# Nanobody replacements against a YbjN domain-containing protein

Target, a YbjN domain-containing protein from Actinomycetaceae: MRFLALLVEINGNFVKKGKESMGYIESNSADRLKIPTPVTQDRLKDLFNQRSWTWFVDNEGDLGGRWNGYTFYFLLTGTKQEILHILGGWGNPINPDRLPEARAFIADWHRKHLWPKVCSTLNDQGVVNIRVENTVDWESGATDEQLYQQIDCALGTGMQFFEALNEELSL

Starting nanobody (VHH): QVQLVESGGGLVQAGGSLRLSCAASGILFEDDAVAWYRQDPGKQRALVARIKAEWFIKYDDSVKGRFTISRDNAKNTVHLQMNSLKPEDTAVYYCNAYLEETEEDYWGQGTQVTVSS

Computed backbone of the complex, before any changes:
């Protein structure tokens, strides 16, 4: 099984390793930088910009980006827009004859790994879709470090899963 | 030159099925958002179904469970399977592609779907 280089420089998006400023290099700047604040789409864009990651917003208003050729969407849901739901899709159709094999691999993955959540569906046209999900309820807000941790986990484990599935199915 | 061409519309009795197809030339669909819209006389176009990145699908509530959008990138086509058709599904249906890199929308000419009682 080959790991993708998690959070490293690939295809227009780079992992930015920033030093957090000591917020109180003066009087409480560290506290302000580390105070949980509400998650918003604009804040996510700012975090992506800080890492020099490119992103897009589609005509439905959904924020997305591409890492290693995989597309991920960053959806805010919940009555207060407090739930950050990160979705990634494989993009390669799977022969429906391979669905039992794929589902067995998914089940084994869930037994051995904490992330990501993996869903498979079969539509009435015989198309199999595989997606990965990472969801956190930020009702009490999040620090930038907490958001980066969710994002890095979603991207890294999602791509790791996709690559592992690709190798398992010999695609 | 980008072109989207719809096909598969027509007249069908209530309870029947139709399969709409949208073929593209001048672009490859790949990950781009492709959607089906409907237009009733005198109204704005309304989203029926959209597929993004082959796996992220959205349906209007009125068609969930009856309509299925699918993408075949090898044939550079998108389909809308319309089952259990009702007279209120009668409309002109348009294929739409949104290219995120250029932020451009493309539209087909539309195909008429008519569902008789």
């Amino acid at each position: 099984m080959r790991f993708l280089a998690l959070l490293v420089e690939i295809n227009g998006n780079f992992v930015k390793k920033g030093k957090e400023s000591m917020g109180y290099i003066e009087s409480n700047s560290a506290d302000r930088l580390k105070i949980p604040t509400p998650v918003t789409q604009d804040r996510l864009k700012d975090l992506f910009n800080q890492r020099s990651w490119t992103w897009f917003v589609d005509n439905e208003g959904d924020l997305g980006g591409r890492w290693n050729g995989y597309t991920f969407y960053f959806l805010l849901t919940g009555t207060k827009q407090e739930i950050l739901h990160i979705l990634g899709g494989w993009g390669n159709p799977i022969n429906p004859d391979r669905l039992p094999e794929a589902r067995a691999f998914i089940a084994d993955w869930h037994r051995k790994h904490l992330w990501p959540k993996v869903c498979s569906t079969l539509n009435d046209q015989g198309v199999v879709n595989i997606r990965v999900e990472n969801t956190v309820d930020w009702e009490s807000g999040a620090t930038d470090e907490q958001l980066y941790q969710q994002i890095d986990c979603a991207l890294g484990t999602g791509m790791q899963f996709f690559e592992a599935l690709n190798e398992e199915l010999s695609l | 030159q980008v072109q989207l061409v719809e096909s598969g519309g027509g007249l069908v009795q209530a309870g029947g099925s139709l399969r709409l197809s949208c073929a593209a030339s001048g672009i490859l669909f790949e990950d781009d958002a492709v959607a089906w819209y409907r237009q009733d006389p005198g109204k704005q176009r309304a989203l029926v179904a959209r597929i993004k990145a082959e796996w992220f699908i959205k349906y209007d509530d009125s068609v969930k469970g009856r309509f299925t959008i699918s993408r075949d990138n090898a044939k550079n086509t998108v389909h809308l399977q319309m089952n259990s058709l009702k007279p209120e599904d009668t409309a002109v249906y348009y294929c739409n592609a949104y290219l995120e890199e250029t932020e451009e929308d493309y539209w087909g000419q539309g195909t008429q779907v008519t569902v008789s009682s």

The site is a set of target strands and adjoining loops. It includes an acidic patch (Asp58, Glu60, Asp62), the basic Arg66, a largely nonpolar surface (Tyr73, Leu75, Leu87, Gly88, Gly89) and a polar stretch from Asn123 to Gln125. All structures here are computed models, and the binding outcomes are predictions drawn from them, not measurements. Numbering is sequential along each chain and follows no antibody scheme.

## CDR2 and CDR3 across the target strands

Trial 1: K52R + W55H + E100L, placed in the starting nanobody, shifts predicted binding very unfavorably. In the starting complex, binder Lys52 forms salt bridges with target Asp58, Glu60 and Asp62. Binder Trp55 lies across target Tyr73, Leu87 to Gly89, Asn129 and Arg131, while binder Glu100 pairs with target Arg66 but sits near the like-charged Asp58. The variant cannot be placed reliably, and no single replacement can be blamed.

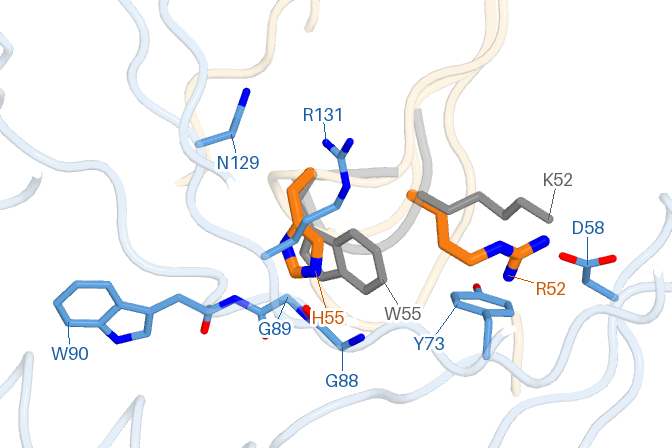
K52R + W55H laid onto the earlier pose near target Asp58, Tyr73 and Arg131, with old side chains gray, new ones orange and target residues blue. Throughout, dashed lines are the polar contacts of just the one model drawn; only those that persist from model to model count as bonds in the text.

Trial 2: F56L + I57F + Y98I is predicted to be unfavorable for binding. Beforehand, binder Phe56 rests on target Tyr73, Leu75 and Leu87, binder Ile57 grazes target Asn129, and binder Tyr98 lies against target Asp58 and Asn59. Trading the contacting rings for smaller aliphatic groups may loosen the fit, but the new pose is too uncertain to tell.

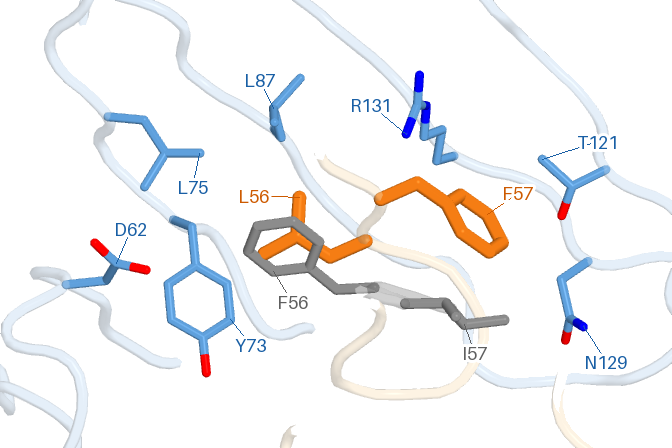
F56L + I57F, with target Tyr73, Leu75, Leu87 and Asn129.

Trial 3: D32Y + Y98F + E100T likely disfavors complex formation in the model. Binder Asp32 has no consistent contact to lose. Binder Phe98 lacks the tyrosine hydroxyl, and Thr100 cannot reproduce the glutamate's salt bridge to target Arg66. Without a dependable pose the cause stays open, and the starting nanobody remains the parent sequence.

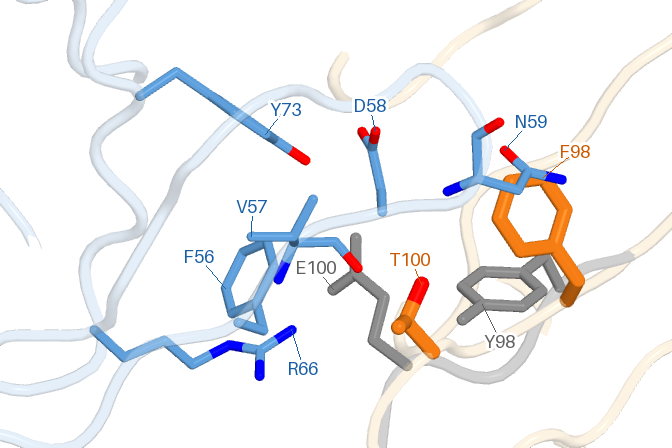
Y98F + E100T laid onto the earlier pose, with target Phe56, Asp58, Asn59 and Arg66.

## The CDR1 and CDR2 margins

Trial 4: E54S is likely an improvement in predicted binding. In CDR2, Glu54 only brushes target Gly91, Asn92, Pro93 and Asn129, and Ser54 keeps light contact with Gly91 and Asn129. A small neutral side chain may avoid the cost of partly desolvating an unpaired carboxylate, though no new contact accounts for the gain. E54S joins the parent sequence.

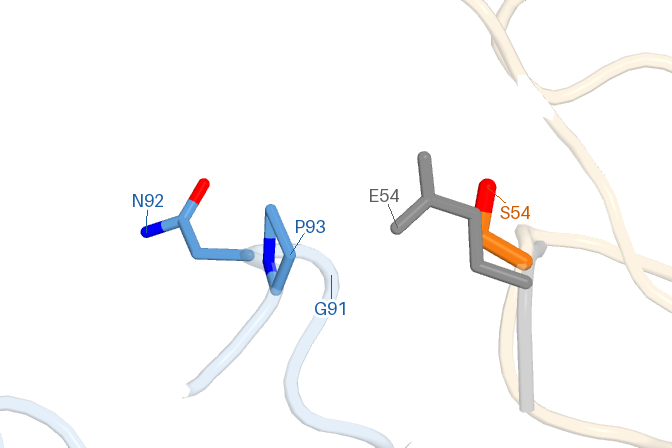
E54S beside target Gly91, Asn92 and Pro93.

Trial 5: A33P, placed in the parent sequence, favorably shifts predicted binding. In CDR1, Ala33 makes no lasting contact, whereas Pro33 just reaches target Asp58 and Asn59. Proline restricts its own backbone, so it may steady the loop while adding a little contact surface. The replacement is kept.

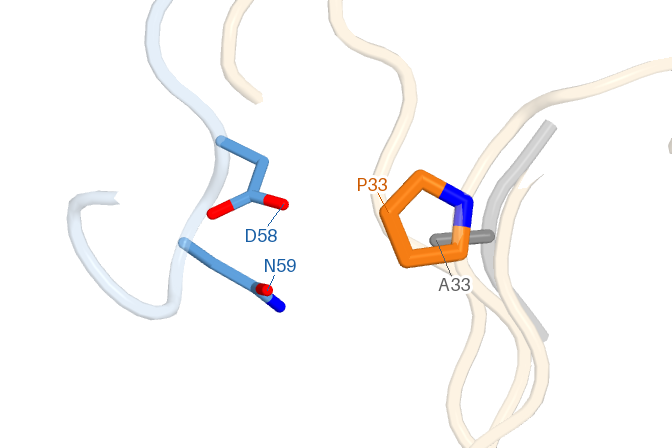
A33P beside target Asp58 and Asn59.

Trial 6: D31Q + P33W + K58Y is strongly unfavorable for computed binding. In the parent sequence, Asp31 forms a salt bridge with target Arg66 and a hydrogen bond with target Thr71, and binder Lys58 pairs with target Glu60. The variant removes these binder charges and puts a bulky indole where Pro33 skims the target. Any of these could hurt, and no reliable pose separates them. None is kept.

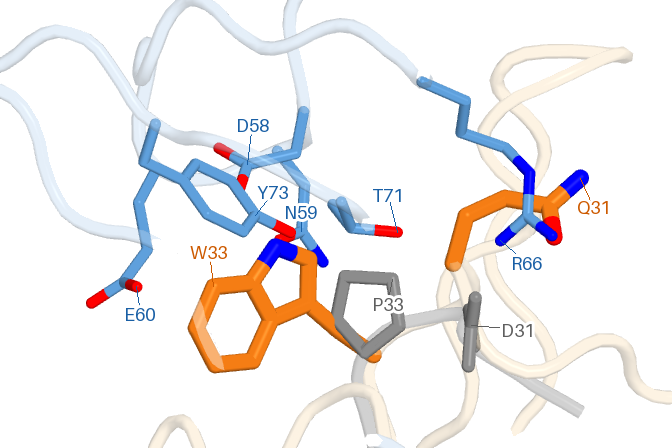
D31Q + P33W laid onto the earlier pose, with target Asp58, Asn59, Arg66 and Thr71.

## Around target Phe56, Arg66 and Thr71

Trial 7: E100P + E104D likely favors complex formation in the model. In this parent sequence, CDR3 Glu100 leans on target Phe56, with its charge close to target Asp58 and no salt bridge to offset it. Pro100 sits against both residues, plausibly replacing repulsion with packing. Leucine and threonine also removed this charge in earlier, unsuccessful combinations, so either proline's shape or the accompanying replacements may matter.

Binder position 104 has no steady contact before or after. Elsewhere, binder Trp55 regains contact with target Asn129, while binder Asn83 and Asp105 lose hydrogen bonds to target Asp124 and Asn59, respectively. Both replacements carry forward.

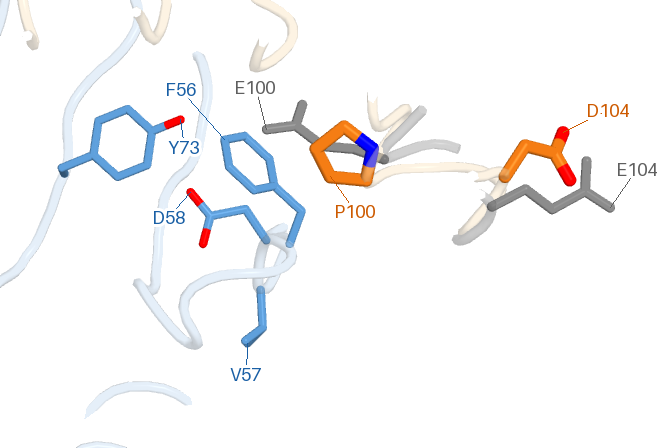
E100P + E104D, with target Phe56, Val57, Asp58 and Tyr73.

Trial 8: A53L + E101D + D105E is likely an improvement in modelled binding. Binder Leu53 reaches target Thr71, Tyr73 and Gly89, where alanine had no stable contact. Binder Asp101 forms a salt bridge with target Arg66, which Glu101 only grazed, and binder Glu105 now brushes target Asn59.

Binder Asp31 meanwhile trades its Arg66 salt bridge for a hydrogen bond to the target Gly91 backbone. Binder Pro33 settles against target Asp58, and binder Ser54 hydrogen-bonds to target Asn129, although binder Lys52 and Trp55 lose some packing. All three replacements are kept, with their separate contributions unresolved.

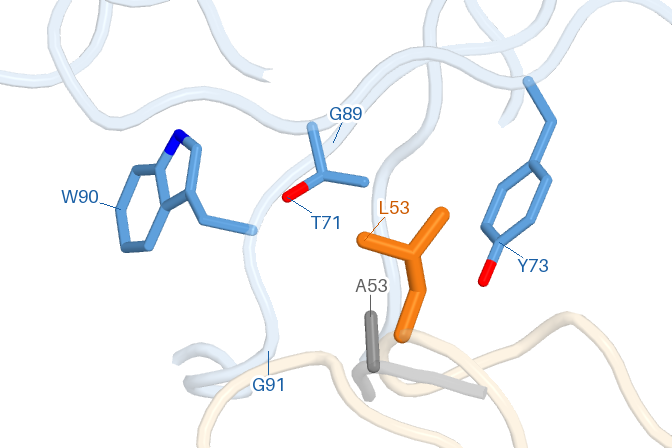
A53L, with target Thr71, Tyr73 and Gly89.

Trial 9: D32F + L53A + L99D, placed in the parent sequence, shifts predicted binding favorably. Binder Asp32, by now paired with target Arg66, becomes a phenylalanine that only skims it. Returning to Ala53 gives up the leucine's packing, and binder position 99 has no regular contact in either form.

These local changes do not explain the gain, but their neighbors may. Binder Asp31 leaves target Gly91 and recovers its salt bridge to Arg66, and binder Lys52 again lies against target Asp58. Removing the adjacent acid perhaps frees the arginine for Asp31. All three replacements enter the parent sequence.

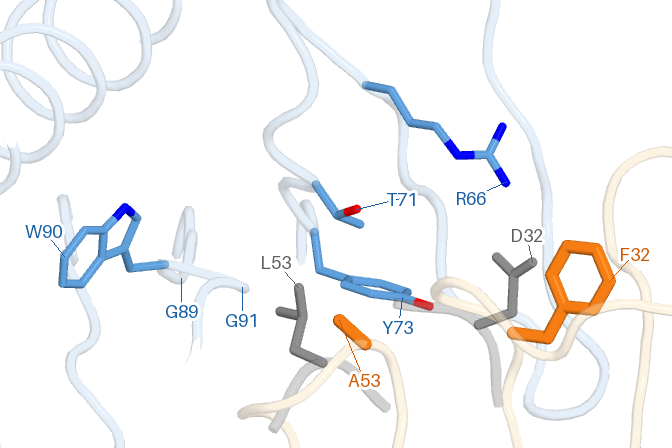
D32F + L53A, with target Arg66, Thr71, Tyr73 and Gly89.

## The surface around target Tyr73 and Leu87

Trial 10: P33L + W55V + D101S is predicted to be strongly unfavorable for binding. Binder Leu33 keeps proline's contact with target Asp58. Of the broad surface covered by binder Trp55, valine packs against only target Leu87, adding a backbone hydrogen bond to target Arg131. Binder Ser101 loses the salt bridge to target Arg66. Both reduced coverage and lost charge pairing could contribute, and the parent sequence stands.

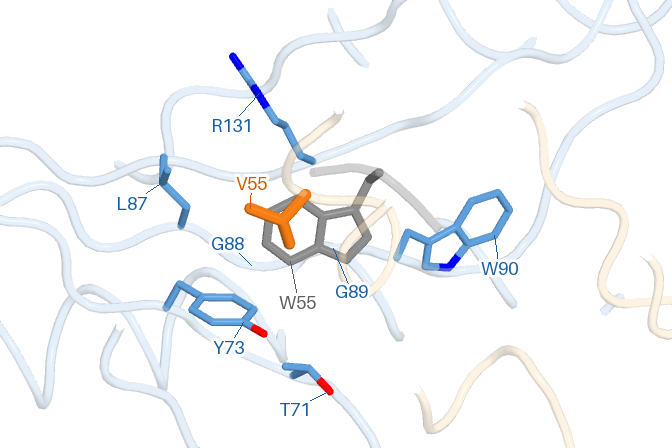
W55V, with target Tyr73, Leu87, Gly88, Gly89 and Arg131.

Trial 11: D31P + F56L likely disfavors complex formation, by a large computed margin. Binder Pro31 rests on target Thr71 but can supply neither aspartate's hydrogen bond to it nor the salt bridge to target Arg66. Binder Leu56 still meets target Tyr73 and Leu75, as phenylalanine does. The contacts point toward position 31, but F56L also appeared in the unfavorable trial 2 and cannot be cleared. Neither is kept.

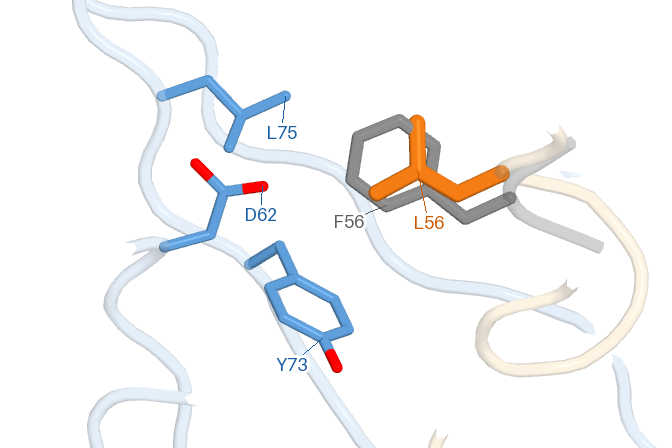
F56L, with target Asp62, Tyr73 and Leu75.

Trial 12: W55L + F56S + P100Y is likely a major setback for predicted binding. Binder Leu55 retains target Tyr73 and Leu87 but loses the rest of tryptophan's footprint, and binder Ser56 no longer engages target Tyr73 or Leu75. Binder Tyr100 keeps contact with target Phe56, leaves Asp58 and hydrogen-bonds to Arg66. That new bond apparently cannot offset the lost packing, and the variant is dropped.

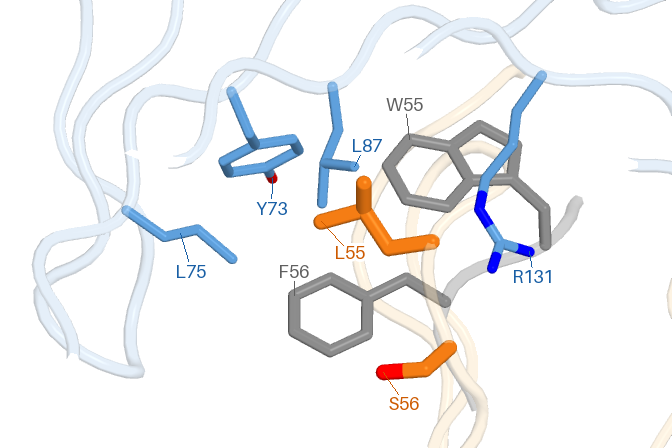
W55L + F56S, with the earlier binder laid onto the new pose near target Tyr73, Leu75, Leu87 and Arg131.

Trial 13: K52L + S54Y, placed in the parent sequence, shifts computed binding very unfavorably. Leucine cannot replace the ammonium group that binder Lys52 offers to target Asp58, Glu60 and Asp62. Tyrosine also adds bulk where binder Ser54 lightly meets target Gly91 and Asn129. Lost charge pairing and crowding are both plausible, but the variant has no trustworthy pose. Neither replacement carries forward.

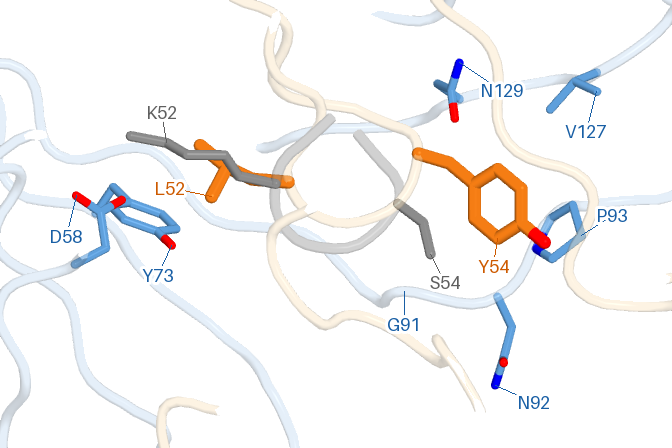
K52L + S54Y, with target Asp58, Tyr73, Gly91 and Asn129.

Trial 14: D31Q + W55N + E105M is strongly unfavorable for predicted binding. The pose shifts, and binder Gln31 makes a backbone hydrogen bond with target Arg66 in place of the salt bridge. Binder Asn55 holds only target Asn129 from tryptophan's footprint, while binder Met105 grazes target Asn59 as glutamate did. Positions 31 and 55 are the likelier causes, and the parent sequence is unchanged.

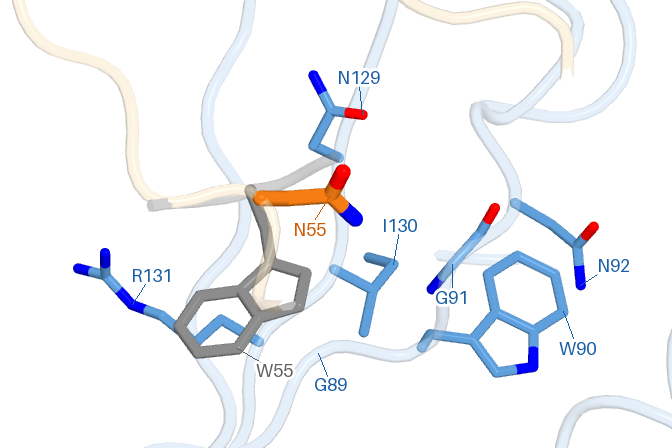
W55N, with target Gly89, Asn129 and Arg131.

Trial 15: W55K likely disfavors complex formation, and the predicted loss is large. Binder Lys55 contacts target Asn129 but leaves Tyr73, Leu87, Gly88, Gly89 and Arg131. Glycines expose a strand's backbone, offering a flat surface that probably suits an indole better than a flexible, charged chain. This trial isolates position 55, and the same reading fits the combinations carrying the smaller histidine, valine, leucine and asparagine. Trp55 stays.

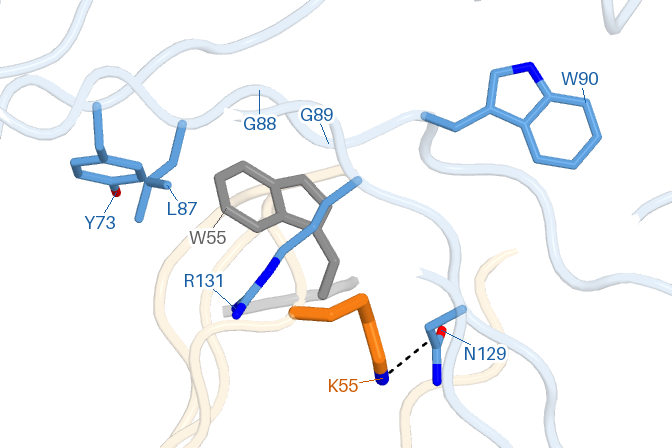
W55K, with target Tyr73, Leu87, Gly88, Gly89, Asn129 and Arg131.

## CDR1 beside target Arg66 and Thr71

Trial 16: D31E is likely a setback for modelled binding. Binder Glu31 keeps the charge but loses the salt bridge to target Arg66 and the hydrogen bond to target Thr71, merely brushing Thr71 and Gly91. Binder Pro33 and Pro100 also lose their packing against target Asp58. The extra methylene seems to misplace the carboxylate, so geometry may matter as well as charge. Asp31 stays.

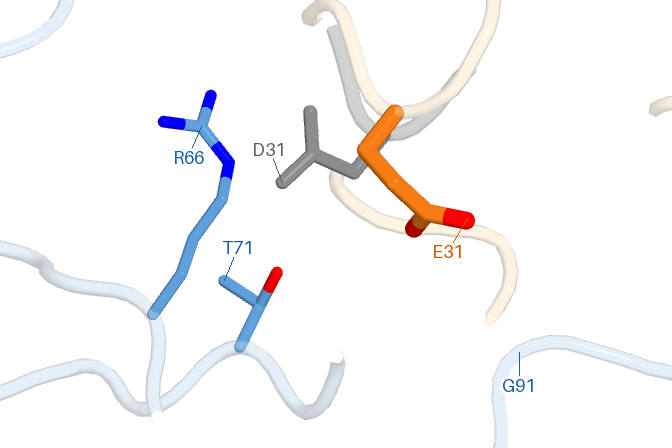
D31E, with target Arg66, Thr71 and Gly91.

## The whole interface

The best design is the parent sequence from trial 9, which differs from the start by D32F + A33P + E54S + L99D + E100P + E101D + E104D + D105E. Its predicted binding is far better than that of the starting nanobody, and its interface is modelled with confidence.

Final nanobody: QVQLVESGGGLVQAGGSLRLSCAASGILFEDFPVAWYRQDPGKQRALVARIKASWFIKYDDSVKGRFTISRDNAKNTVHLQMNSLKPEDTAVYYCNAYDPDTEDEYWGQGTQVTVSS

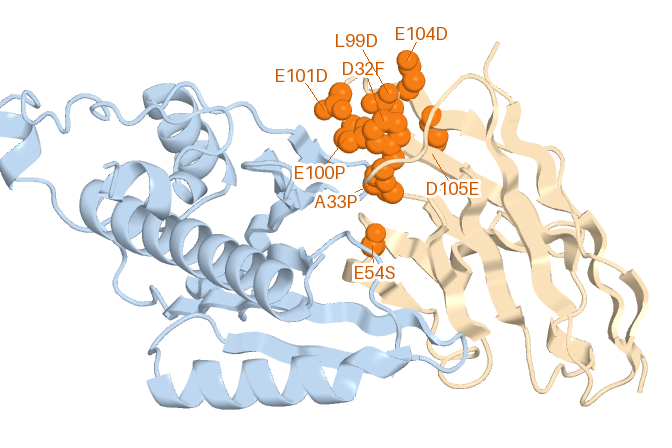
The whole final complex, with the target pale blue, the binder pale orange and side chains that differ from the start as orange spheres.

The predictions favor a broad aromatic side chain at binder position 55, with tryptophan covering target Tyr73 and the Leu87 to Gly89 strand. They also favor a short acid, Asp31, between target Arg66 and Thr71. Single replacements support both preferences, as well as the small, neutral Ser54 and the compact Pro33 at the margins.

Evidence for the other positions comes from contacts and combined replacements. Binder Arg50, Lys52 and Lys58 supply positive charge to the target's acidic patch, and binder Phe56 and Tyr98 add aromatic packing. Binder Pro100 offers an uncharged surface to target Phe56 and Asp58, while binder Asp101 pairs with target Arg66. Framework Arg19, Thr68 and Gln81 meet the target's Asn123 to Gln125 stretch but remain untested.

The predictions argue against smaller or charged side chains at binder position 55 and against lengthening Asp31. Less certainly, they also disfavor neutralizing binder Asp31 or Lys52, shrinking binder Phe56, and adding bulk at binder positions 33 and 54.